Working Through a Binder Interface on a Four Helix Bundle Protein

One tryptophan stands out on the face of this target, a four helix bundle protein from a Deltaproteobacteria bacterium. It is the only tryptophan in the whole chain.

Target sequence: MGLRVMDEIVSLAVDISRVVCETRAHNGELASQLQRAWCQMATNTGEAQLRRGAKGNNRFDDALGEAKETYAALRYAAACQYADIDAELLRRVDGVAAVLYCLARRPQRG

That residue is W38. Around it lie greasy side chains, among them L3, M6, V10, V14 and L50, with a few charged or polar ones between them: R4, D7, R24, Q35, E47 and Q49. A binder here has to cover the greasy surface and still give the polar groups partners.

The starting binder is a small protein of 87 residues.

Starting binder: SELEELYFKASLLFIIGMQAAMNGDDDAFDRDMERALRSFERVLRALRRRRAAGDDDDDDDDAELERLVEANIRRARRALRRVRRRR

In silico complex, binder last:
């Protein structure tokens, strides 16, 4: 589950970068929000995989919060037609959030 | 595992590089994305050495990790091409 969610996040990076750039041409504040949220989601997820115990769960929980913000910013940009955002991109980000939710709730040892 | 930890660290470098690209920081992008690429290549070489030394691949997790690393090497090279093209 951790390898696959990290791979999905990396595989999304190019599409998210394009969307940030396209969104920036119309709404710089939204583009900055999207970039920050996605980058924080990704880094919190990767750091969570390298940590153990409560620190790891906290990082997954932080990543989940950023994934929800990423999804909301994508929905906003799509509704305003700032960028080419199809339903599959939204579904993939929502899927990442679902995995992060499960990882943040895993029992800990030690 | 040790190789999975290297994979996650390389993935973090990839993400940091993409953030630099979004910020227009060409030097940081080049540095961090090249480091990500080299780190993924190290993981790939280590996986291939393990398979050769063991005669058999008896760990499906190693096979999956090898596929993911190969894909990420391609992604890193593509990202380097795309960002440099925008310069």
């Amino acid at each position: 589950m951790g390898l696959r969610v990290m791979d999905e996040i990396v595989s999304l990076a190019v599409d998210i970068s394009r969307v940030v750039c396209e969104t920036r041409a119309h709404n710089g504040e939204l583009a900055s929000q999207l970039q920050r949220a996605w980058c924080q989601m990704a880094t919190n997820t990767g750091e969570a995989q390298l940590r153990r115990g409560a620190k790891g769960n906290n990082r997954f929980d932080d990543a989940l919060g950023e994934a929800k913000e990423t999804y909301a910013a994508l929905r906003y940009a799509a509704a305003c037609q700032y960028a080419d955002i199809d339903a599959e991109l939204l579904r993939r980000v929502d899927g990442v959030a679902a995995v992060l939710y499960c990882l943040a709730r895993r029992p800990q040892r030690g | 595992s040790e190789l999975e930890e290297l994979y996650f660290k390389a993935s973090l470098l990839f993400i940091i590089g993409m953030q630099a690209a979004m910020n227009g920081d060409d030097d940081a992008f080049d540095r961090d994305m090249e480091r990500a690429l080299r780190s993924f290549e190290r993981v790939l070489r280590a996986l291939r050495r393990r398979r050769a030394a063991g005669d058999d691949d008896d760990d499906d997790d190693d096979a999956e990790l090898e596929r993911l690393v190969e894909a990420n090497i391609r992604r890193a090279r593509r990202a380097l091409r795309r960002v440099r093209r925008r310069r």

Its first helix does most of the work. Binder residues F8, F14, I15 and M22 lie against the greasy patch, and N23 hydrogen-bonds to the target's Q35. The third helix adds L68, against L3 and D7, and R75, which forms a salt bridge with D7. Every structure and every binding effect described here is computed; none has been measured in a laboratory. Each round changes the best design so far, called the baseline.

Round 1 makes two swaps, F8Q on the first helix and N72H on the third. What happens when a ring gives way to an amide at 8 while 72 gains a ring?

Prediction: the pair is predicted to bind much more weakly, so the baseline stays. F8 touches the target's G2, L3, M6, Q49 and L50. Q8 hydrogen-bonds to Q49 but loses G2 and L3, H72 rests on V10, and R75 loses its salt bridge with D7. A likely reason is that a polar amide covers greasy surface poorly, though this round cannot divide the blame.

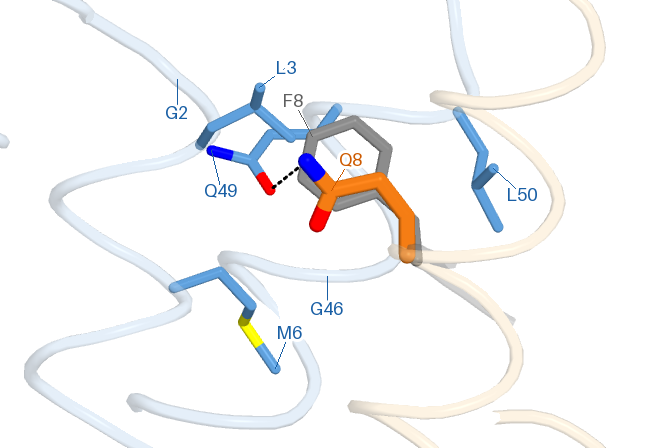
Close-up of F8Q near target residues G2, L3, M6, G46, Q49 and L50, with the old side chain gray, the new one orange and the target blue. Dashes in these pictures mark polar contacts in a single prediction; the discussion ignores those that don't recur across predictions.

Round 2 tests N72H alone, on the third helix. Does histidine suit this position better than asparagine?

Prediction: it is predicted to bind more weakly, and the baseline is unchanged. N72 only grazes the target's D7 and V10, whereas H72 hydrogen-bonds to D7 and sits firmly on V10. The contacts improve on paper, so they do not explain the result. The loss is smaller than in round 1, which suggests that F8Q does harm of its own.

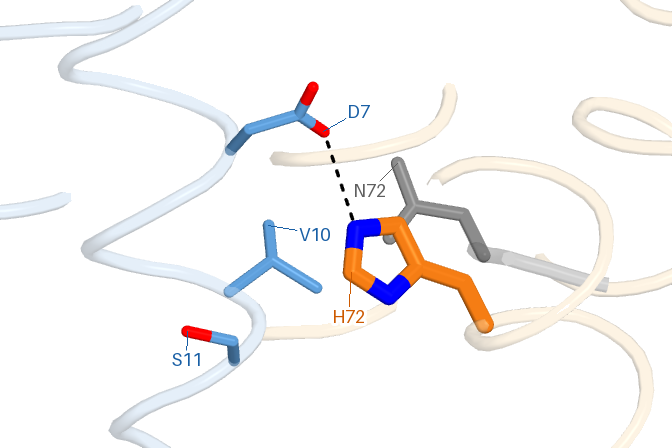
Close-up of N72H near target residues D7, V10 and S11.

Round 3 swaps Q19D on the first helix. What does a shorter, negatively charged side chain do here?

Prediction: it is predicted to bind more tightly, and Q19D is carried forward. Q19 touches only the target's C39. D19 keeps that contact and adds a hydrogen bond to Q35, while the binder's M22 also reaches V20. The gain probably comes from giving polar Q35 a well-matched partner.

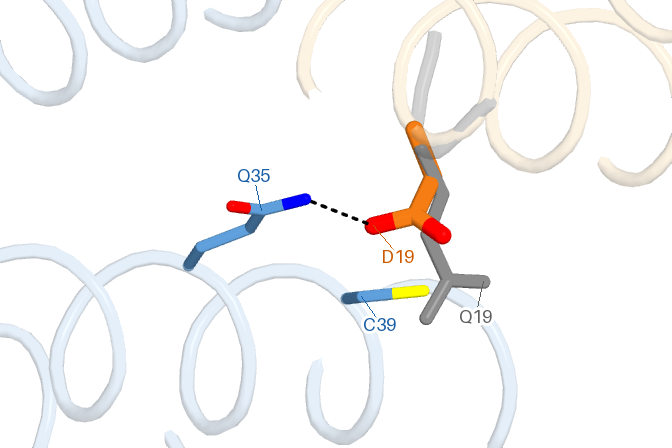
Close-up of Q19D near target residues Q35 and C39.

Round 4 combines F8M, on the first helix, with R75P, on the third. Can a flexible greasy chain stand in for the ring while proline replaces arginine?

Prediction: the pair is predicted to bind much more weakly, and neither swap is kept. M8 still covers L3, M6, Q49 and L50, trading G2 for G46. P75 has no lasting contact, so the salt bridge with the target's D7 and the packing on S11 are gone. New contacts from Y7, L12 and M18 do not make up for it. Proline carries no charge and fits poorly within a helix, a probable part of the cause, but M8 may share it.

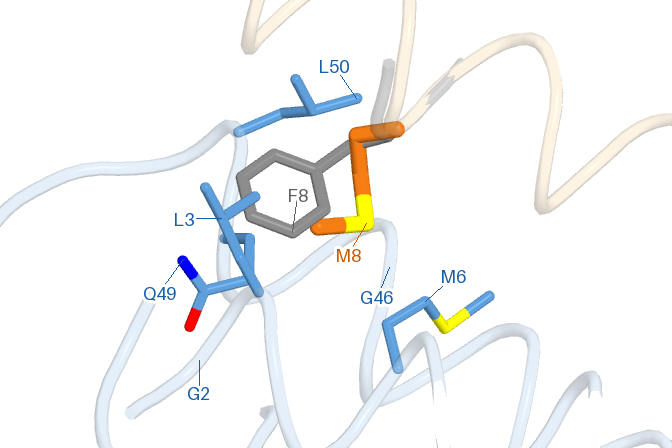
Close-up of F8M near target residues G2, L3, M6, G46, Q49 and L50.

Round 5 swaps E64Y, near the start of the third helix. Is a charge or an aromatic ring worth more here?

Prediction: binding is predicted to be about the same, so the baseline stands. E64 forms a salt bridge with the target's R4; Y64 gives that up and lies against L3 instead. Perhaps the greasy contact roughly repays the lost charge pair.

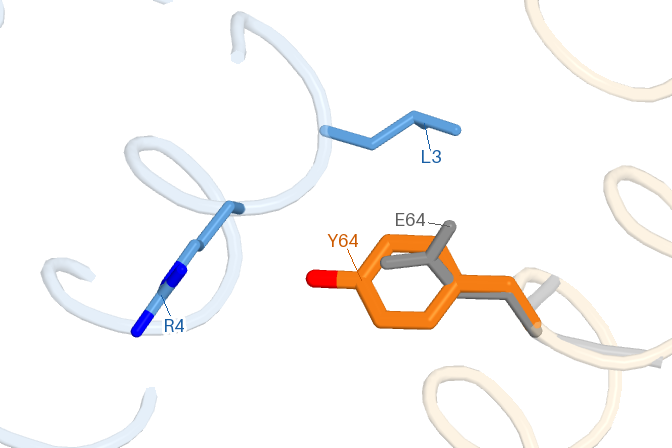
Close-up of E64Y near target residues L3 and R4.

Round 6 swaps L12F, in the middle of the first helix. Does a larger greasy side chain fill this spot better?

Prediction: it is predicted to bind much more weakly, and L12 remains. L12 packs against the target's T43 and G46; F12 keeps only T43. Nearby, the binder's E4 loses L3 and K9 loses L50. The ring is probably too bulky to settle where leucine does.

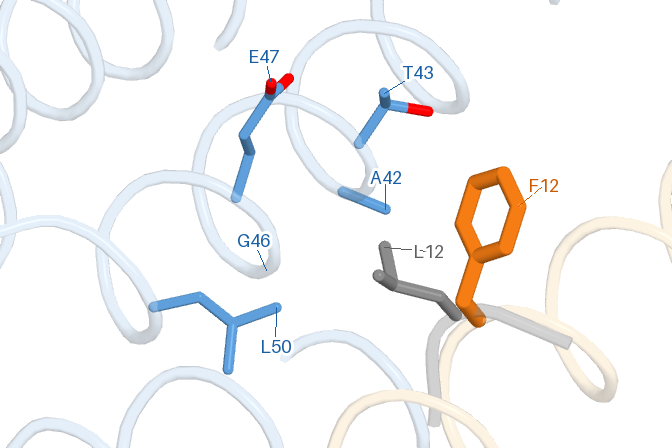
Close-up of L12F near target residues A42, T43, G46, E47 and L50.

Round 7 swaps F8Y, which keeps the ring and adds a hydroxyl. Does the extra polar group help?

Prediction: no real change in binding is predicted, and F8 stays. Y8 holds all five of F8's contacts and adds hydrogen bonds to Q49 and to the backbone of L3. The cost of burying a polar hydroxyl may cancel what those bonds bring.

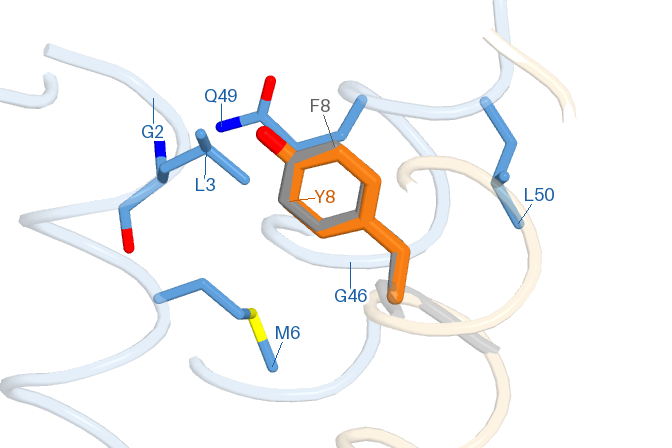
Close-up of F8Y near target residues G2, L3, M6, G46, Q49 and L50.

Round 8 makes two first-helix swaps, K9M and S11T. Is a greasier helix face a better one?

Prediction: together they are predicted to bind more weakly, and both are dropped. M9 rests on the target's L50 just as K9 does, and T11 adds V10 to S11's contact with M6. I15 and M22 gain W38 and M18 gains A13, while F8 loses G2. Most of these changes look favorable, so the contacts leave the result unexplained.

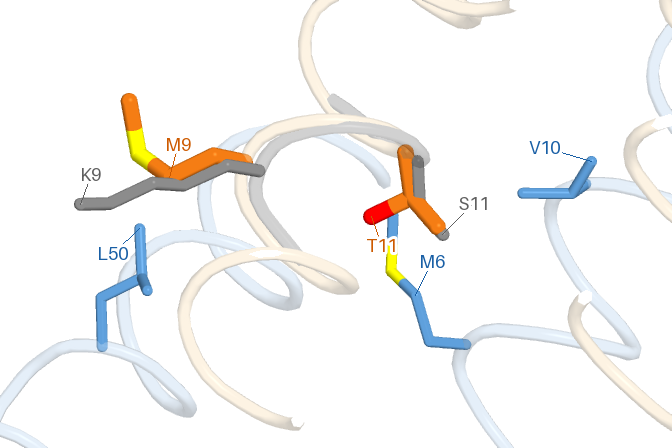
Close-up of S11T and K9M near target residues M6, V10 and L50.

Round 9 swaps F8S alone. What is left when the ring shrinks to a small hydroxyl side chain?

Prediction: it is predicted to bind much more weakly, and the baseline holds. S8 hydrogen-bonds to Q49 and touches L50, but the target's G2, L3 and M6 lose their partner. With no other swap involved, the loss belongs to position 8, most likely because serine is too small and polar to cover that surface.

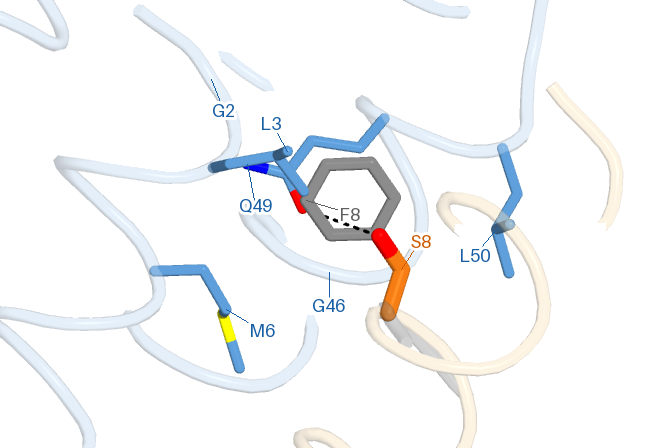
Close-up of F8S near target residues G2, L3, M6, G46, Q49 and L50.

Round 10 swaps Y7N, next door on the first helix. Does this position need its ring?

Prediction: it is predicted to bind much more weakly, so Y7 is retained. Y7 lies on the target's L3, while N7 finds no stable partner. The binder's E4 also loses L3, and F8 loses G2. Asparagine, small and polar, is probably a poor match for a leucine.

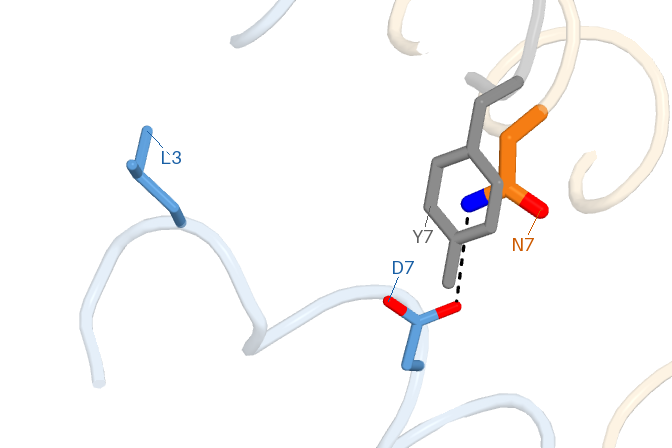
Close-up of Y7N near target residues L3 and D7.

Round 11 pairs E5D, early in the first helix, with A79V, late in the third. Can two modest changes in size matter?

Prediction: the pair is predicted to bind more tightly, and both swaps join Q19D in the baseline. D5 still touches the target's L50, as E5 does. A79 has no contact, and V79 only grazes V14. Elsewhere I15 and M22 gain W38 and M18 gains A13, while E4 loses L3. The added greasy bulk of valine near V14 may help, but nothing here separates the two swaps.

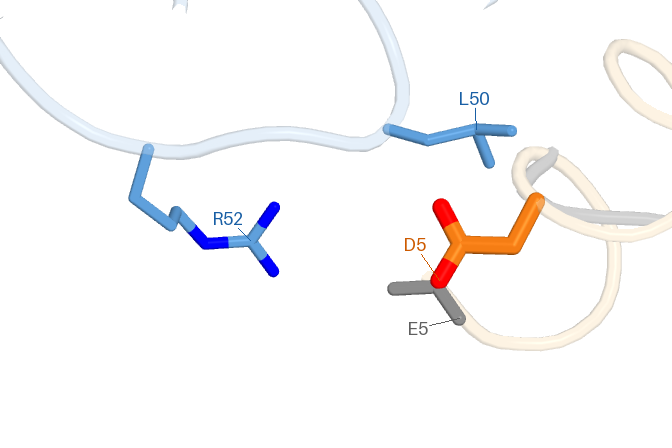
Close-up of E5D near target residues L50 and R52.

Round 12 joins L12K, on the first helix, to N72F, on the third. Can a positive charge at 12 make use of the target's E47?

Prediction: the pair is predicted to bind more weakly, and the baseline does not move. K12 does form a salt bridge with E47 and stays on G46, but it loses T43. F72 packs on V10, and Y7, I15 and L65 each gain a contact. One possibility is that the new charge pair does not repay the loss of a greasy side chain, though N72F may be to blame.

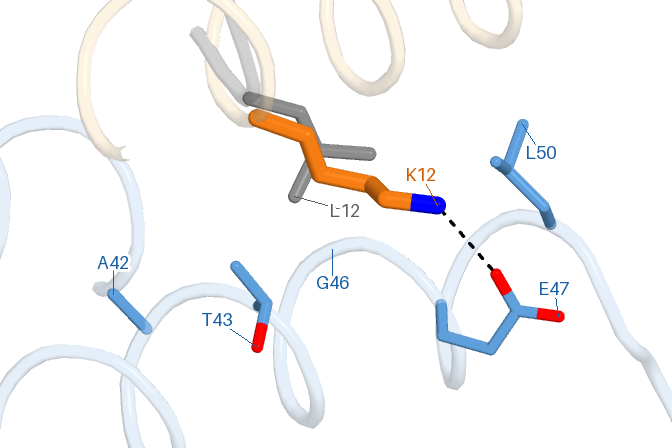
Close-up of L12K near target residues A42, T43, G46, E47 and L50.

Round 13 swaps V43L, on the second helix, and D62E, on the third. Do changes away from the target matter?

Prediction: binding is predicted to stay about level, so neither is adopted. None of the old or new side chains touches the target. The binder's E4 gains L3 and Y7 gains M6, with no clear benefit. Both swaps keep the character of the original residue, which fits so small an effect.

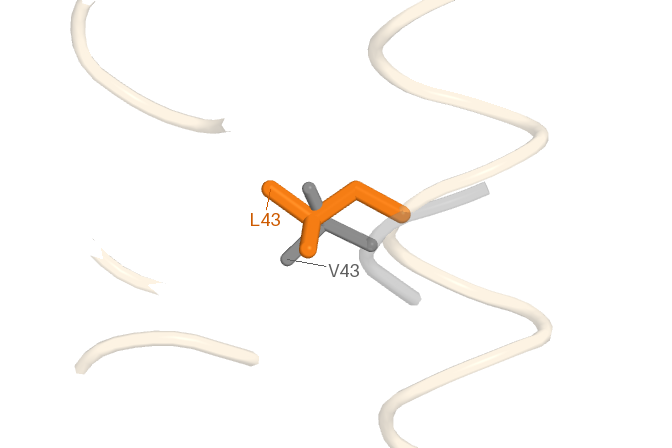
Close-up of V43L on the binder, with no target residue close enough to be drawn.

Round 14 combines Y7F, on the first helix, with R75T, on the third. Can the interface spare a hydroxyl and a positive charge?

Prediction: the pair is predicted to bind much more weakly, and the baseline remains. The binder settles in a different pose: F7 lies on the target's C39 instead of L3, and T75 sits against E47. R75's salt bridge with D7 is gone, as is its packing on V10 and S11. Threonine has no charge to offer D7, a likely contributor, but the two swaps cannot be told apart.

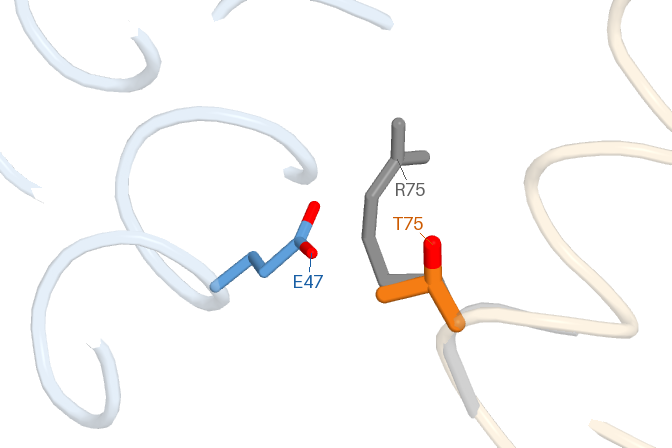
Close-up of R75T near target residue E47, with the old binder laid onto the new pose.

Round 15 swaps L65D, on the third helix. What does a negative charge do at the edge of the site?

Prediction: it is predicted to bind more weakly, and L65 stays. L65 just grazes the target's L3; D65 instead touches M1 and hydrogen-bonds to its backbone. Y7 moves from L3 to D7, and I15 and M22 lose W38, though F14 gains A13. A charged group probably suits this greasy edge less well than leucine.

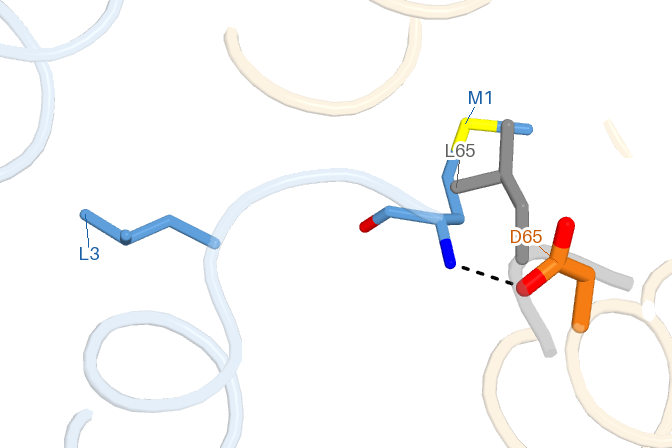
Close-up of L65D near target residues M1 and L3.

Round 16 pairs E4Q with L12F, both on the first helix. Does removing a charge at 4 make room for the ring at 12?

Prediction: the pair is predicted to bind more weakly, so neither is kept. Q4 rests more firmly on the target's L3 than E4 does. F12 again holds T43 and misses G46, as in round 6, and its bulk is again the probable problem.

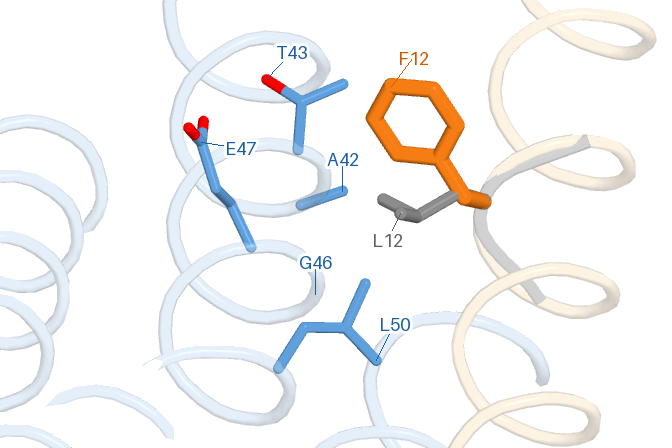
Close-up of L12F near target residues A42, T43, G46, E47 and L50.

Round 17 places tryptophan at two positions, L12W on the first helix and R75W on the third. Does a still larger ring find more surface?

Prediction: the pair is predicted to bind much more weakly, and the baseline is kept. W12 touches T43 but not G46, and both F8 and K9 lose the target's L50. W75 packs on V14 and gives up the salt bridge with D7. Excess size at 12 and lost charge at 75 are both plausible causes.

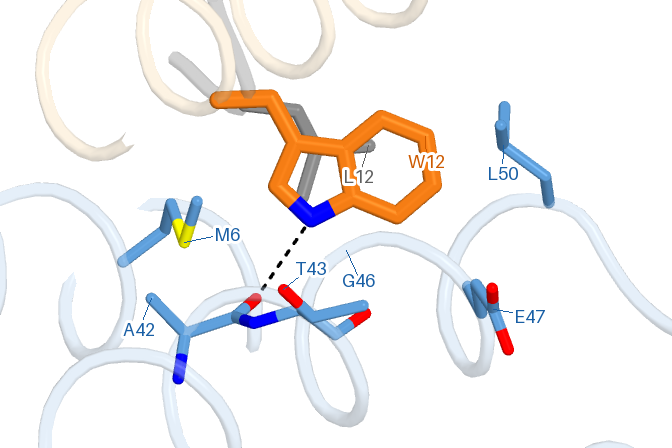
Close-up of L12W near target residues M6, A42, T43, G46, E47 and L50.

Round 18 joins L12Q and I15A, both on the first helix. Can an amide and a much smaller side chain hold the middle of the interface?

Prediction: binding is predicted to be about the same, and the baseline stands. Q12 keeps T43 and G46 and hydrogen-bonds to the backbone of T43. A15 keeps the target's W38 but loses V10 and A42. Y7, I16 and M18 each pick up a contact, which may offset that loss.

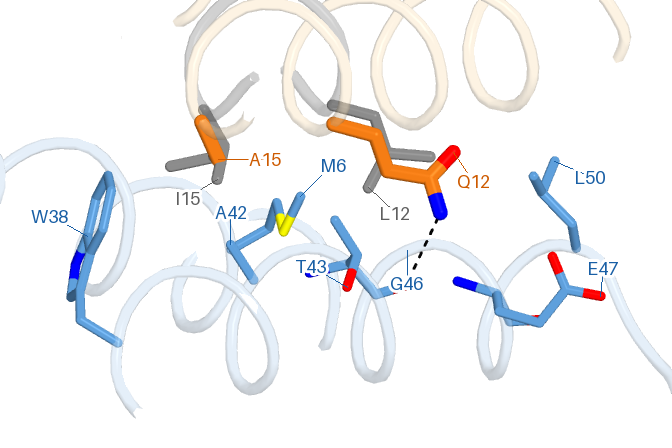
Close-up of L12Q and I15A near target residues M6, W38, A42, T43, G46, E47 and L50.

The best design is therefore the baseline set in round 11, which carries Q19D, E5D and A79V. It is predicted to bind much more tightly than the starting binder, and its pose is predicted with confidence.

Best binder: SELEDLYFKASLLFIIGMDAAMNGDDDAFDRDMERALRSFERVLRALRRRRAAGDDDDDDDDAELERLVEANIRRARRVLRRVRRRR

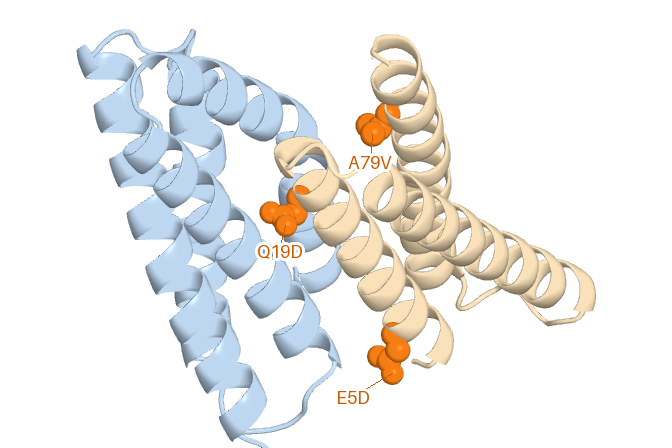
The whole final complex, with the target pale blue, the binder pale orange and the side chains that differ from the start shown as orange spheres.

What does this target want from a binder? The predictions favor a first helix that lays greasy side chains along the groove, with polar partners at chosen points. Position 8 wants an aromatic ring over G2, L3, M6, Q49 and L50: phenylalanine and tyrosine come out level, serine alone is much weaker, and glutamine and methionine fare badly in pairs. Position 7 favors tyrosine against L3. Asparagine fails there, while phenylalanine was tried only alongside a change at 75.

Position 12 wants a side chain that reaches both T43 and G46. Leucine does, and glutamine may be tolerated, but larger rings are best avoided, and lysine's salt bridge with E47 brought no predicted gain in its pair. Position 19 favors aspartate, facing Q35. At 75, keep arginine for D7: proline, threonine and tryptophan all lose that salt bridge and all appear in much weaker designs, though always with a second swap. Position 72 gains nothing from histidine, and position 65 is better greasy than negatively charged. Aspartate at 5 and valine at 79 are favored only as a pair.

The broader lesson is that a new hydrogen bond or salt bridge does not by itself promise tighter predicted binding. It helps at 19, where the existing contact is kept, but fails to rescue position 8 when the greasy cover is lost.